The target is a phage gp6-like head-tail connector protein from Lactobacillales.

Target sequence: MESYLKEFKERNQIFHSSDDDSIKEQLNDSFEDIRTLIGDFDPKVYRKGKELVFERTRYVRNEALEYFYPNFQQSIMDASIDISGGEGFGNTP

The binder is a nanobody (VHH), with this starting sequence: QLQLVESGGGLVQAGGSMRLSCAASRNIGFYDMGWHRQAPGKQRELVAKIFSGRTNYADSVKGRFTISRDNTKNTVYLQMNSLKVEDTAVYYCAAVNVLTDDEYWGQGTQVTVSS

This is the structural model for those sequences.
């Protein structure tokens, strides 16, 4: 499984490594924030959690973080419900 | 930067039990956490690893050793039961950040199993 760093860069067409330290910090911060909002999840298997982490990171990089939360309110709620039902760790019915 | 500090090692008689702890300096929820060991004159080998409740063990310790984690204390444990002289080694805690692939290692703790 590729790291979030590698996948995030591929998705956002970042072909250099000059921002890697910054992107790593932003991914770490985004994961912690999303985890506090929706609960614990496995970053290797829970796709909705990964997407939220990537989108928050993209908003951070565009200096638009305050807009992430209202724009993703539905997605955050859906993920929170999923995780309360056990889906955050691959427990899919 | 993640800092890892092992504790709990020491001298124990064969057949005995010992619990190692690895305290992390920050949240470990997105780290592949593991224990490795290195006996004198041997290469370092994986003993056990844990990520999100999934565990993996070396064949030589299956059924005797249990890895666990407490995310609220940022701590990983290795419960070692039915210890054998061949379990004598320096035990290292290791972490791999699954978001970034960065690796971190503790300084190690000595475990000595006497007959």
């Amino acid at each position: 499984m590729e790291s979030y760093l590698k996948e995030f860069k591929e998705r956002n067409q970042i072909f250099h490594s000059s921002d890697d330290d910054s992107i790593k910090e932003q991914l770490n911060d985004s994961f912690e924030d999303i985890r506090t909002l929706i609960g614990d999840f496995d970053p290797k298997v829970y796709r909705k959690g990964k997407e939220l982490v990537f989108e928050r990171t993209r908003y951070v990089r565009n200096e638009a973080l305050e807009y992430f939360y209202p724009n993703f309110q539905q997605s955050i709620m859906d993920a929170s419900i999923d995780i309360s039902g056990g889906e955050g760790f691959g427990n899919t019915p | 930067q993640l800092q890892l500090v092992e504790s709990g090692g020491g001298l124990v008689q064969a057949g005995g039990s010992m619990r190692l702890s690895c305290a992390a300096s920050r949240n470990i929820g997105f780290y592949d956490m593991g224990w490795h060991r290195q006996a004198p004159g041997k290469q370092r080998e994986l003993v056990a690893k844990i990520f999100s409740g999934r565990t993996n063990y070396a064949d030589s310790v299956k059924g005797r050793f249990t890895i666990s984690r407490d995310n609220t204390k940022n701590t990983v444990y290795l419960q070692m039961n039915s210890l054998k002289v061949e379990d004598t080694a320096v035990y290292y805690c290791a972490a791999v950040n699954v978001l970034t692939d960065d690796e971190y290692w503790g300084q190690g703790t000595q475990v000595t199993v006497s007959s």

Numbering is sequential along each chain and follows no antibody scheme. The site on the target combines helical residues (Tyr4, Leu5, Lys24, Glu25, Leu27, Asn28, Phe31, Glu32, Arg35 and Val53) with loop residues (Glu2, Ser3, Asp40 through Lys44, Phe89, Thr92 and Pro93). All structures here are computer models, and every effect on binding is predicted from them rather than measured. Each variant is built on the best design so far, the incumbent, and compared with it.

The first variant pairs p.Leu99Tyr with p.Thr100Tyr in CDR3, and predicted affinity decreases sharply. In the starting design, binder Leu99 makes backbone-to-backbone hydrogen bonds with target Tyr4 and Leu5 while nestling against Tyr4, Asn28 and Phe31. Binder Thr100 rests on target Lys24. Two aromatic rings may be too bulky here, but the variant has no reliable modelled placement, and neither substitution can be blamed alone.

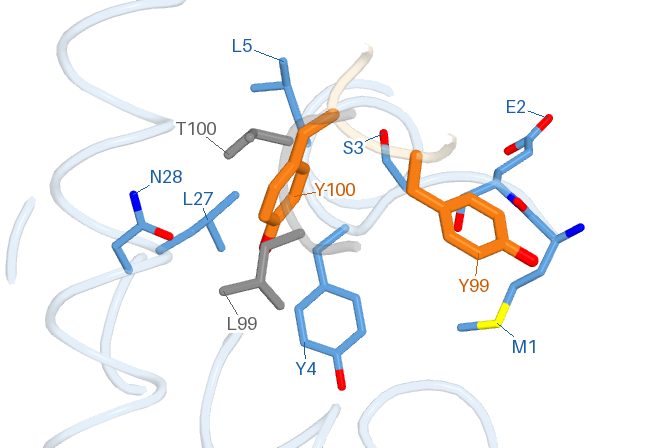
Substitutions p.Leu99Tyr and p.Thr100Tyr are overlaid on the incumbent's pose near target Tyr4, Leu5 and Asn28, with old side chains gray, new ones orange and target residues blue. Only one of the repeated predictions is pictured each time, with dashes for its possible hydrogen bonds; the text goes by what most predictions agree on, which may be fewer bonds.

Combining p.Phe30Leu in CDR1 with p.Ser52Asp in CDR2 is computed to be highly unfavorable. Binder Phe30 lies against target Asn28, Phe31 and Glu32, and binder Ser52 against target Asp42 and Phe89. Leucine offers less surface than the ring, and aspartate brings negative charge toward an acidic loop. Either could matter, and the new contacts are uncertain.

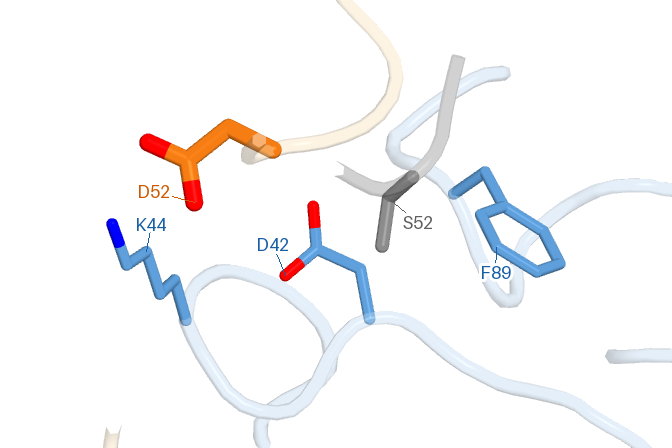
Substitution p.Ser52Asp is superimposed on the incumbent's pose beside target Asp42, Lys44 and Phe89.

With p.Ser52Asp alone, predicted affinity again decreases steeply, so this substitution needs no help from position 30 to cause a large loss. No dependable binding arrangement emerges. A plausible cause is repulsion between the new carboxylate and target Asp42, which the neutral serine touches in the incumbent.

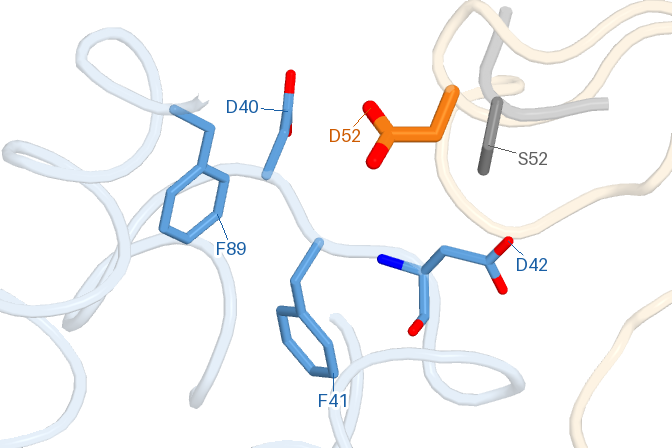
Substitution p.Ser52Asp is shown with target Asp40, Phe41, Asp42 and Phe89.

In CDR3, p.Leu99Glu is computed to be strongly unfavorable. The incumbent's leucine sits against the rings of target Tyr4 and Phe31. A glutamate there would probably have to shed water with little compensation, although its actual position cannot be modelled with confidence.

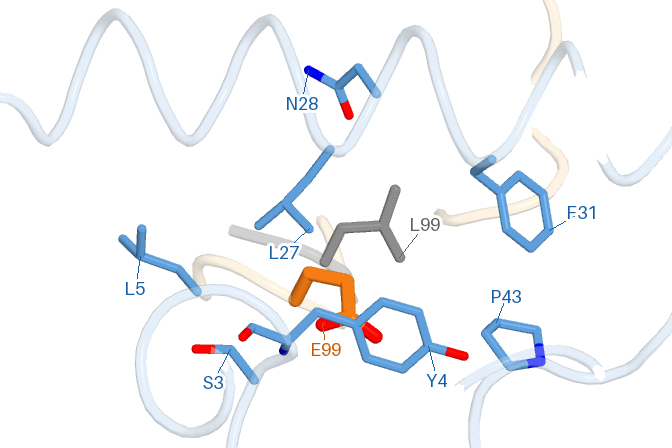
Substitution p.Leu99Glu is laid over the incumbent's pose among target Tyr4, Leu5, Leu27 and Phe31.

A large decrease in predicted affinity follows p.Asn97Pro together with p.Thr100Val. Binder Asn97 hydrogen-bonds to target Asn28, and proline both removes that side-chain amide and constrains the CDR3 backbone. Valine keeps threonine's shape beside target Lys24 but lacks its hydroxyl. Proline looks the more disruptive change, but the pair is not separated and yields no trustworthy pose.

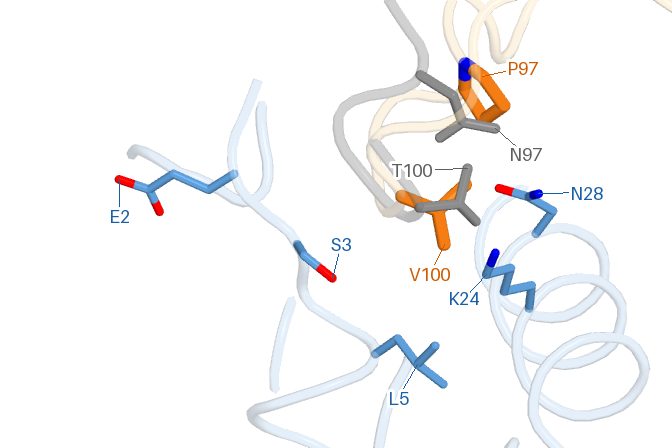
Substitutions p.Asn97Pro and p.Thr100Val appear with target Leu5, Lys24 and Asn28.

The variant carrying p.Val98Ala and p.Leu99Gln is computed to be very unfavorable. Binder Val98 leans on target Pro43 and Lys44, next to the patch that binder Leu99 covers. Shortening one side chain and making the other polar presumably erodes the nonpolar face of CDR3, though the resulting contacts remain unresolved.

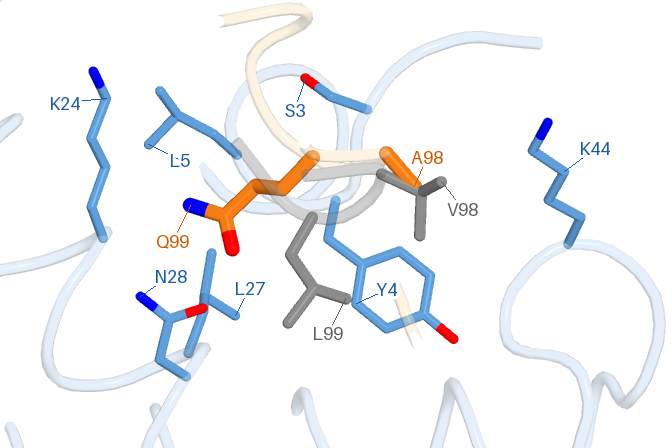
Substitutions p.Val98Ala and p.Leu99Gln are overlaid on the incumbent's pose near target Tyr4, Leu27, Asn28 and Lys44.

For p.Asn97Arg, predicted affinity decreases greatly. Arginine can donate hydrogen bonds, but it is charged and much longer than asparagine, so it may be unable to reproduce the short link to target Asn28. The modelled complex is too uncertain to confirm this.

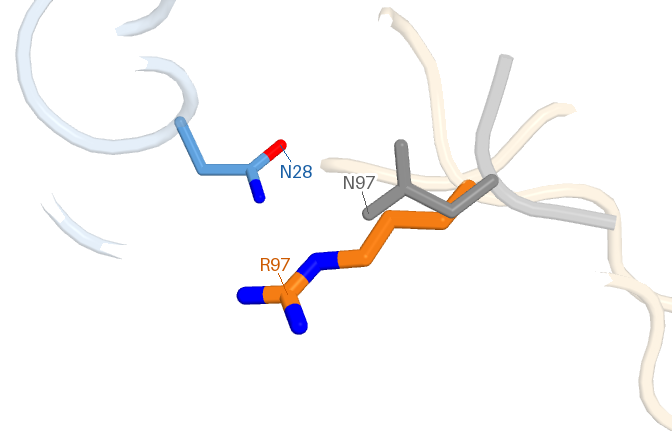
Substitution p.Asn97Arg is drawn beside target Asn28.

Together, p.Gly53Ser in CDR2 and p.Asn97Glu in CDR3 are computed to be unfavorable. Binder Gly53 has no persistent target contact, and the variant cannot be placed reliably. Glutamate, like proline and arginine, may fail to replace asparagine's bond to target Asn28, but losing glycine's flexibility could also contribute. The starting design remains the incumbent.

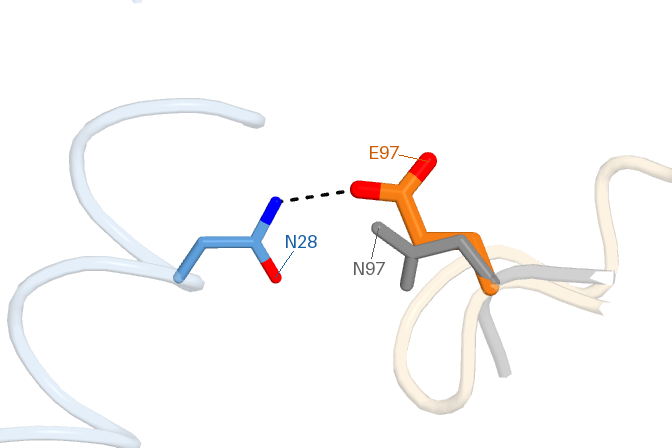
Substitution p.Asn97Glu is shown next to target Asn28.

With p.Phe30Asp and p.Asp32Tyr, both in CDR1, predicted affinity increases greatly, and this variant becomes the incumbent. Binder Asp30 gives up the ring's contacts with target Asn28 and Phe31 and forms a salt bridge with Arg35, despite lying against the like-charged Glu32. At binder position 32, a salt bridge to target Lys44 gives way to a tyrosine that touches and hydrogen-bonds to target Asp42.

The whole binder also shifts. Its Gly29 backbone gains a hydrogen bond to target Arg35, and its Ser52 gains one to target Asp40. Binder Phe51 leaves target Pro43 and Lys44 for Phe89, while binder Arg54 loses its salt bridge to target Asp42. Better-matched polar groups probably help, but the gain cannot be assigned to either substitution alone.

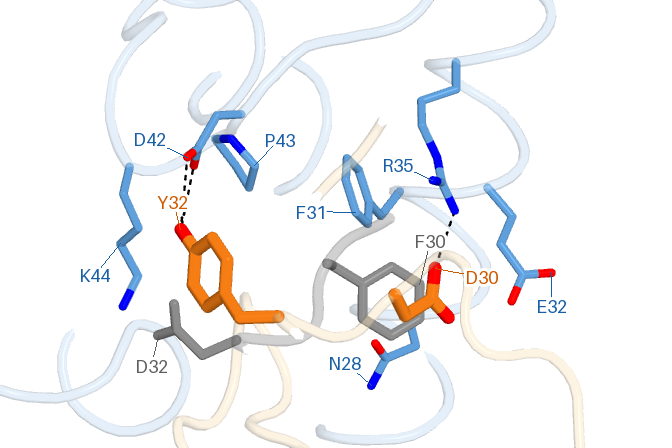
Substitutions p.Phe30Asp and p.Asp32Tyr appear with target Glu32, Arg35, Asp42 and Lys44.

On this background, p.Phe51Met in CDR2 decreases predicted affinity. The incumbent's phenylalanine touches target Phe31, Asp42 and Phe89, whereas methionine retains Asp42 and Phe89 but loses Phe31. A broad, rigid ring seems better suited than a flexible chain to spanning the target's aromatic residues.

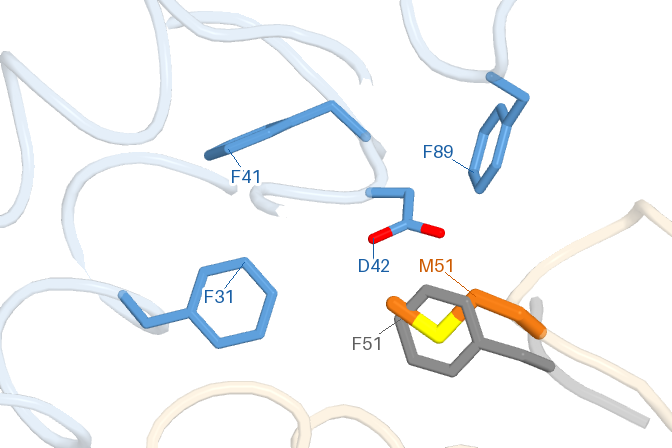
Substitution p.Phe51Met is shown among target Phe31, Phe41, Asp42 and Phe89.

The CDR3 substitution p.Thr100Ser is computed to be favorable and is carried forward. Serine lacks threonine's methyl group yet still rests on target Lys24. Elsewhere, binder Asp30 gains contact with target Asn28, and binder Leu99 loses one with target Pro43. The smaller residue may let the loop settle differently, but the contacts do not clearly explain the gain.

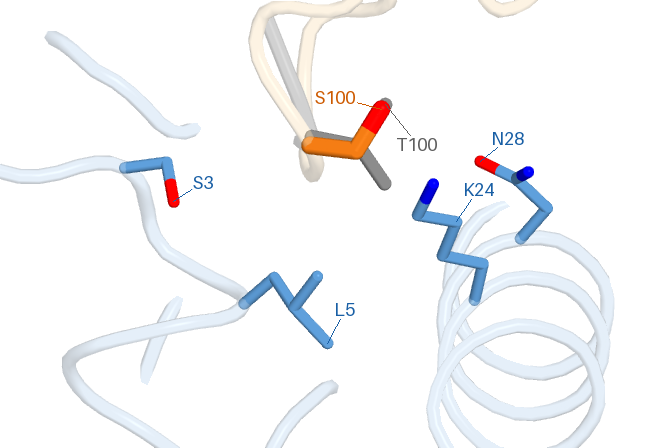
Substitution p.Thr100Ser is drawn with target Ser3, Leu5, Lys24 and Asn28.

Predicted affinity decreases sharply with p.Tyr32Leu. Leucine is hydrophobic but has neither the flat ring nor the hydroxyl of tyrosine, which lies against target Asp42 and hydrogen-bonds to it. Losing that pairing is the likely cause, although no reliable pose is available to inspect.

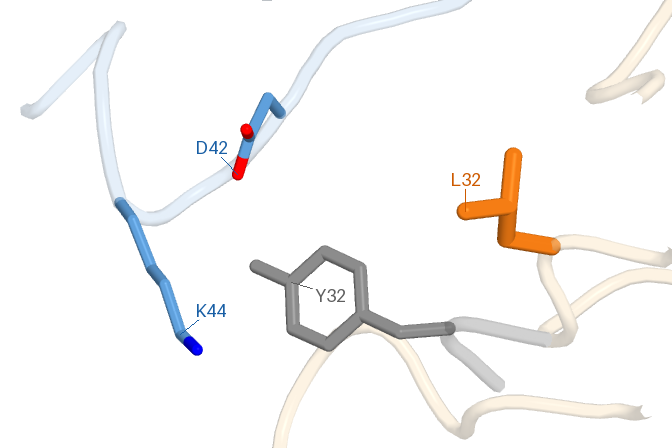
Substitution p.Tyr32Leu appears beside target Asp42 and Lys44.

In CDR2, p.Arg54Val leaves predicted affinity essentially unchanged, so the incumbent stays. Both side chains touch target Phe89. Because the arginine has already lost its salt bridge in the shifted pose, its charge and length appear to add little.

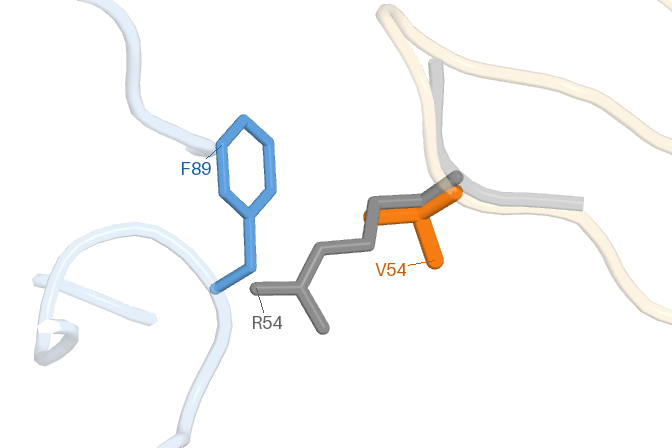
Substitution p.Arg54Val is shown with target Phe89.

Back in CDR1, p.Tyr32Arg is computed to be highly unfavorable. Arginine could in principle pair with target Asp42, yet the variant finds no convincing placement. Taken with the leucine result, this suggests that the position needs tyrosine's combination of shape and hydrogen bonding, which neither charge nor hydrophobicity alone supplies.

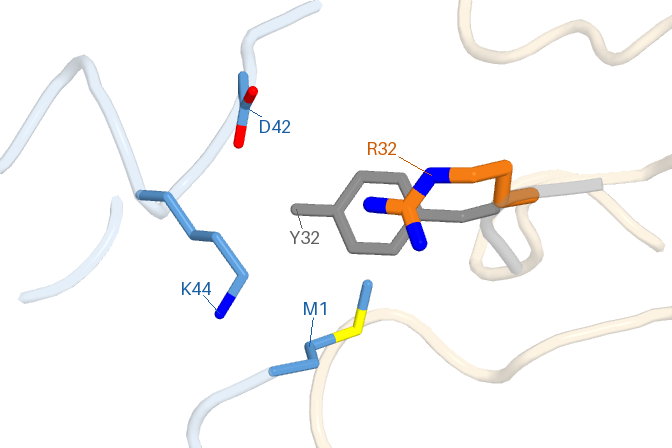
Substitution p.Tyr32Arg is drawn near target Met1, Asp42 and Lys44.

With p.Ser52Leu, predicted affinity increases, giving a new incumbent. Serine's hydrogen bond to target Asp40 disappears, but leucine keeps the contact with Phe89 and also lies against Arg35 and Asp40. Binder Asn27 now reaches target Glu32 and binder Phe51 regains target Pro43, while binder Gly29 loses its backbone bond to target Arg35. Broader packing by an uncharged side chain apparently outweighs the lost hydrogen bonds. This also points to charge rather than size as the problem with aspartate here, though that variant has a different background.

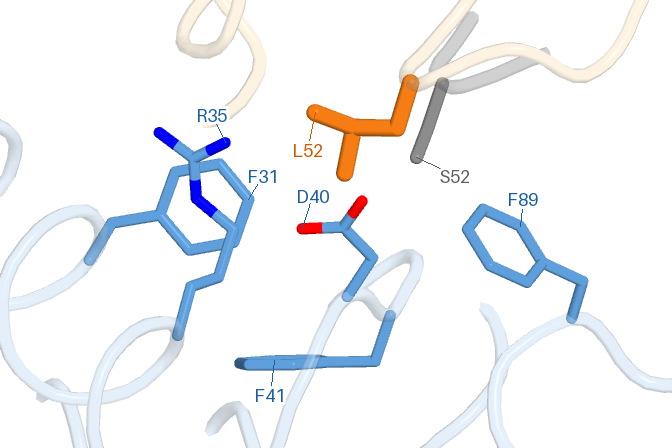
Substitution p.Ser52Leu is shown among target Phe31, Arg35, Asp40 and Phe89.

The CDR2 substitution p.Asn56Asp is computed to be roughly neutral and is not kept. Asparagine only grazes target Pro93, and aspartate makes no lasting contact. The position is probably too peripheral for the added charge to matter.

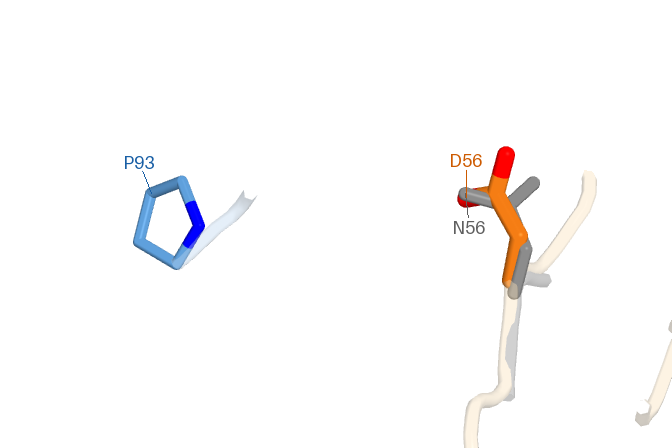
Substitution p.Asn56Asp appears with target Pro93.

For p.Leu99Val in CDR3, the decrease in predicted affinity is large. Valine preserves the backbone hydrogen bonds to target Tyr4 and Leu5 and still touches Tyr4 and Leu27, but it contacts Asn28 in place of Phe31. Further off, binder Asp30 loses its salt bridge to target Arg35, and binder Asn27 and Ser100 part from target Glu32 and Leu5, respectively. Binder Tyr32 gains a contact with target Lys44. The shorter side chain seems to underfill the hydrophobic patch, with effects that spread across the interface.

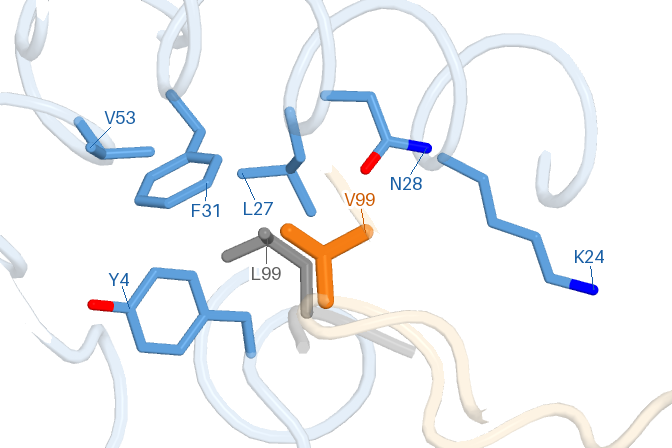
Substitution p.Leu99Val is drawn among target Tyr4, Leu27, Asn28 and Phe31.

The best design overall carries p.Phe30Asp, p.Asp32Tyr, p.Ser52Leu and p.Thr100Ser. Its predicted affinity is far above that of the starting design, and its interface is modelled with confidence.

Final sequence: QLQLVESGGGLVQAGGSMRLSCAASRNIGDYYMGWHRQAPGKQRELVAKIFLGRTNYADSVKGRFTISRDNTKNTVYLQMNSLKVEDTAVYYCAAVNVLSDDEYWGQGTQVTVSS

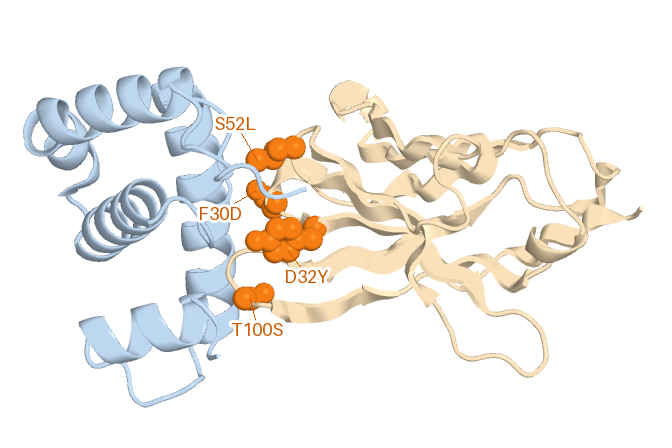
The whole final complex shows the target in pale blue and the binder in pale orange, with side chains that differ from the start as orange spheres.

Against this target, the predictions favor a CDR3 anchored by Leu99, whose backbone pairs with target Tyr4 and Leu5 and whose side chain spans target Tyr4, Leu27 and Phe31. Around it, they favor binder Asn97 for its hydrogen bond to target Asn28 and a small serine at binder position 100. The best design also keeps Val98 against target Pro43, along with salt bridges from binder Arg26, Asp101 and Asp102 to target Glu25, Lys44 and Lys24, respectively, though none of these is tested individually.

In CDR1, the favored pair is Asp30 facing target Arg35 and Tyr32 bonded to target Asp42. In CDR2, it is an aromatic Phe51 and a nonpolar Leu52 gathered around target Phe89, while binder positions 54 and 56 tolerate the substitutions tried. The predictions argue against shortening or charging binder Leu99, replacing binder Asn97 or Tyr32, removing the ring at position 51, and placing an acid at position 52 beside the target's acidic loop.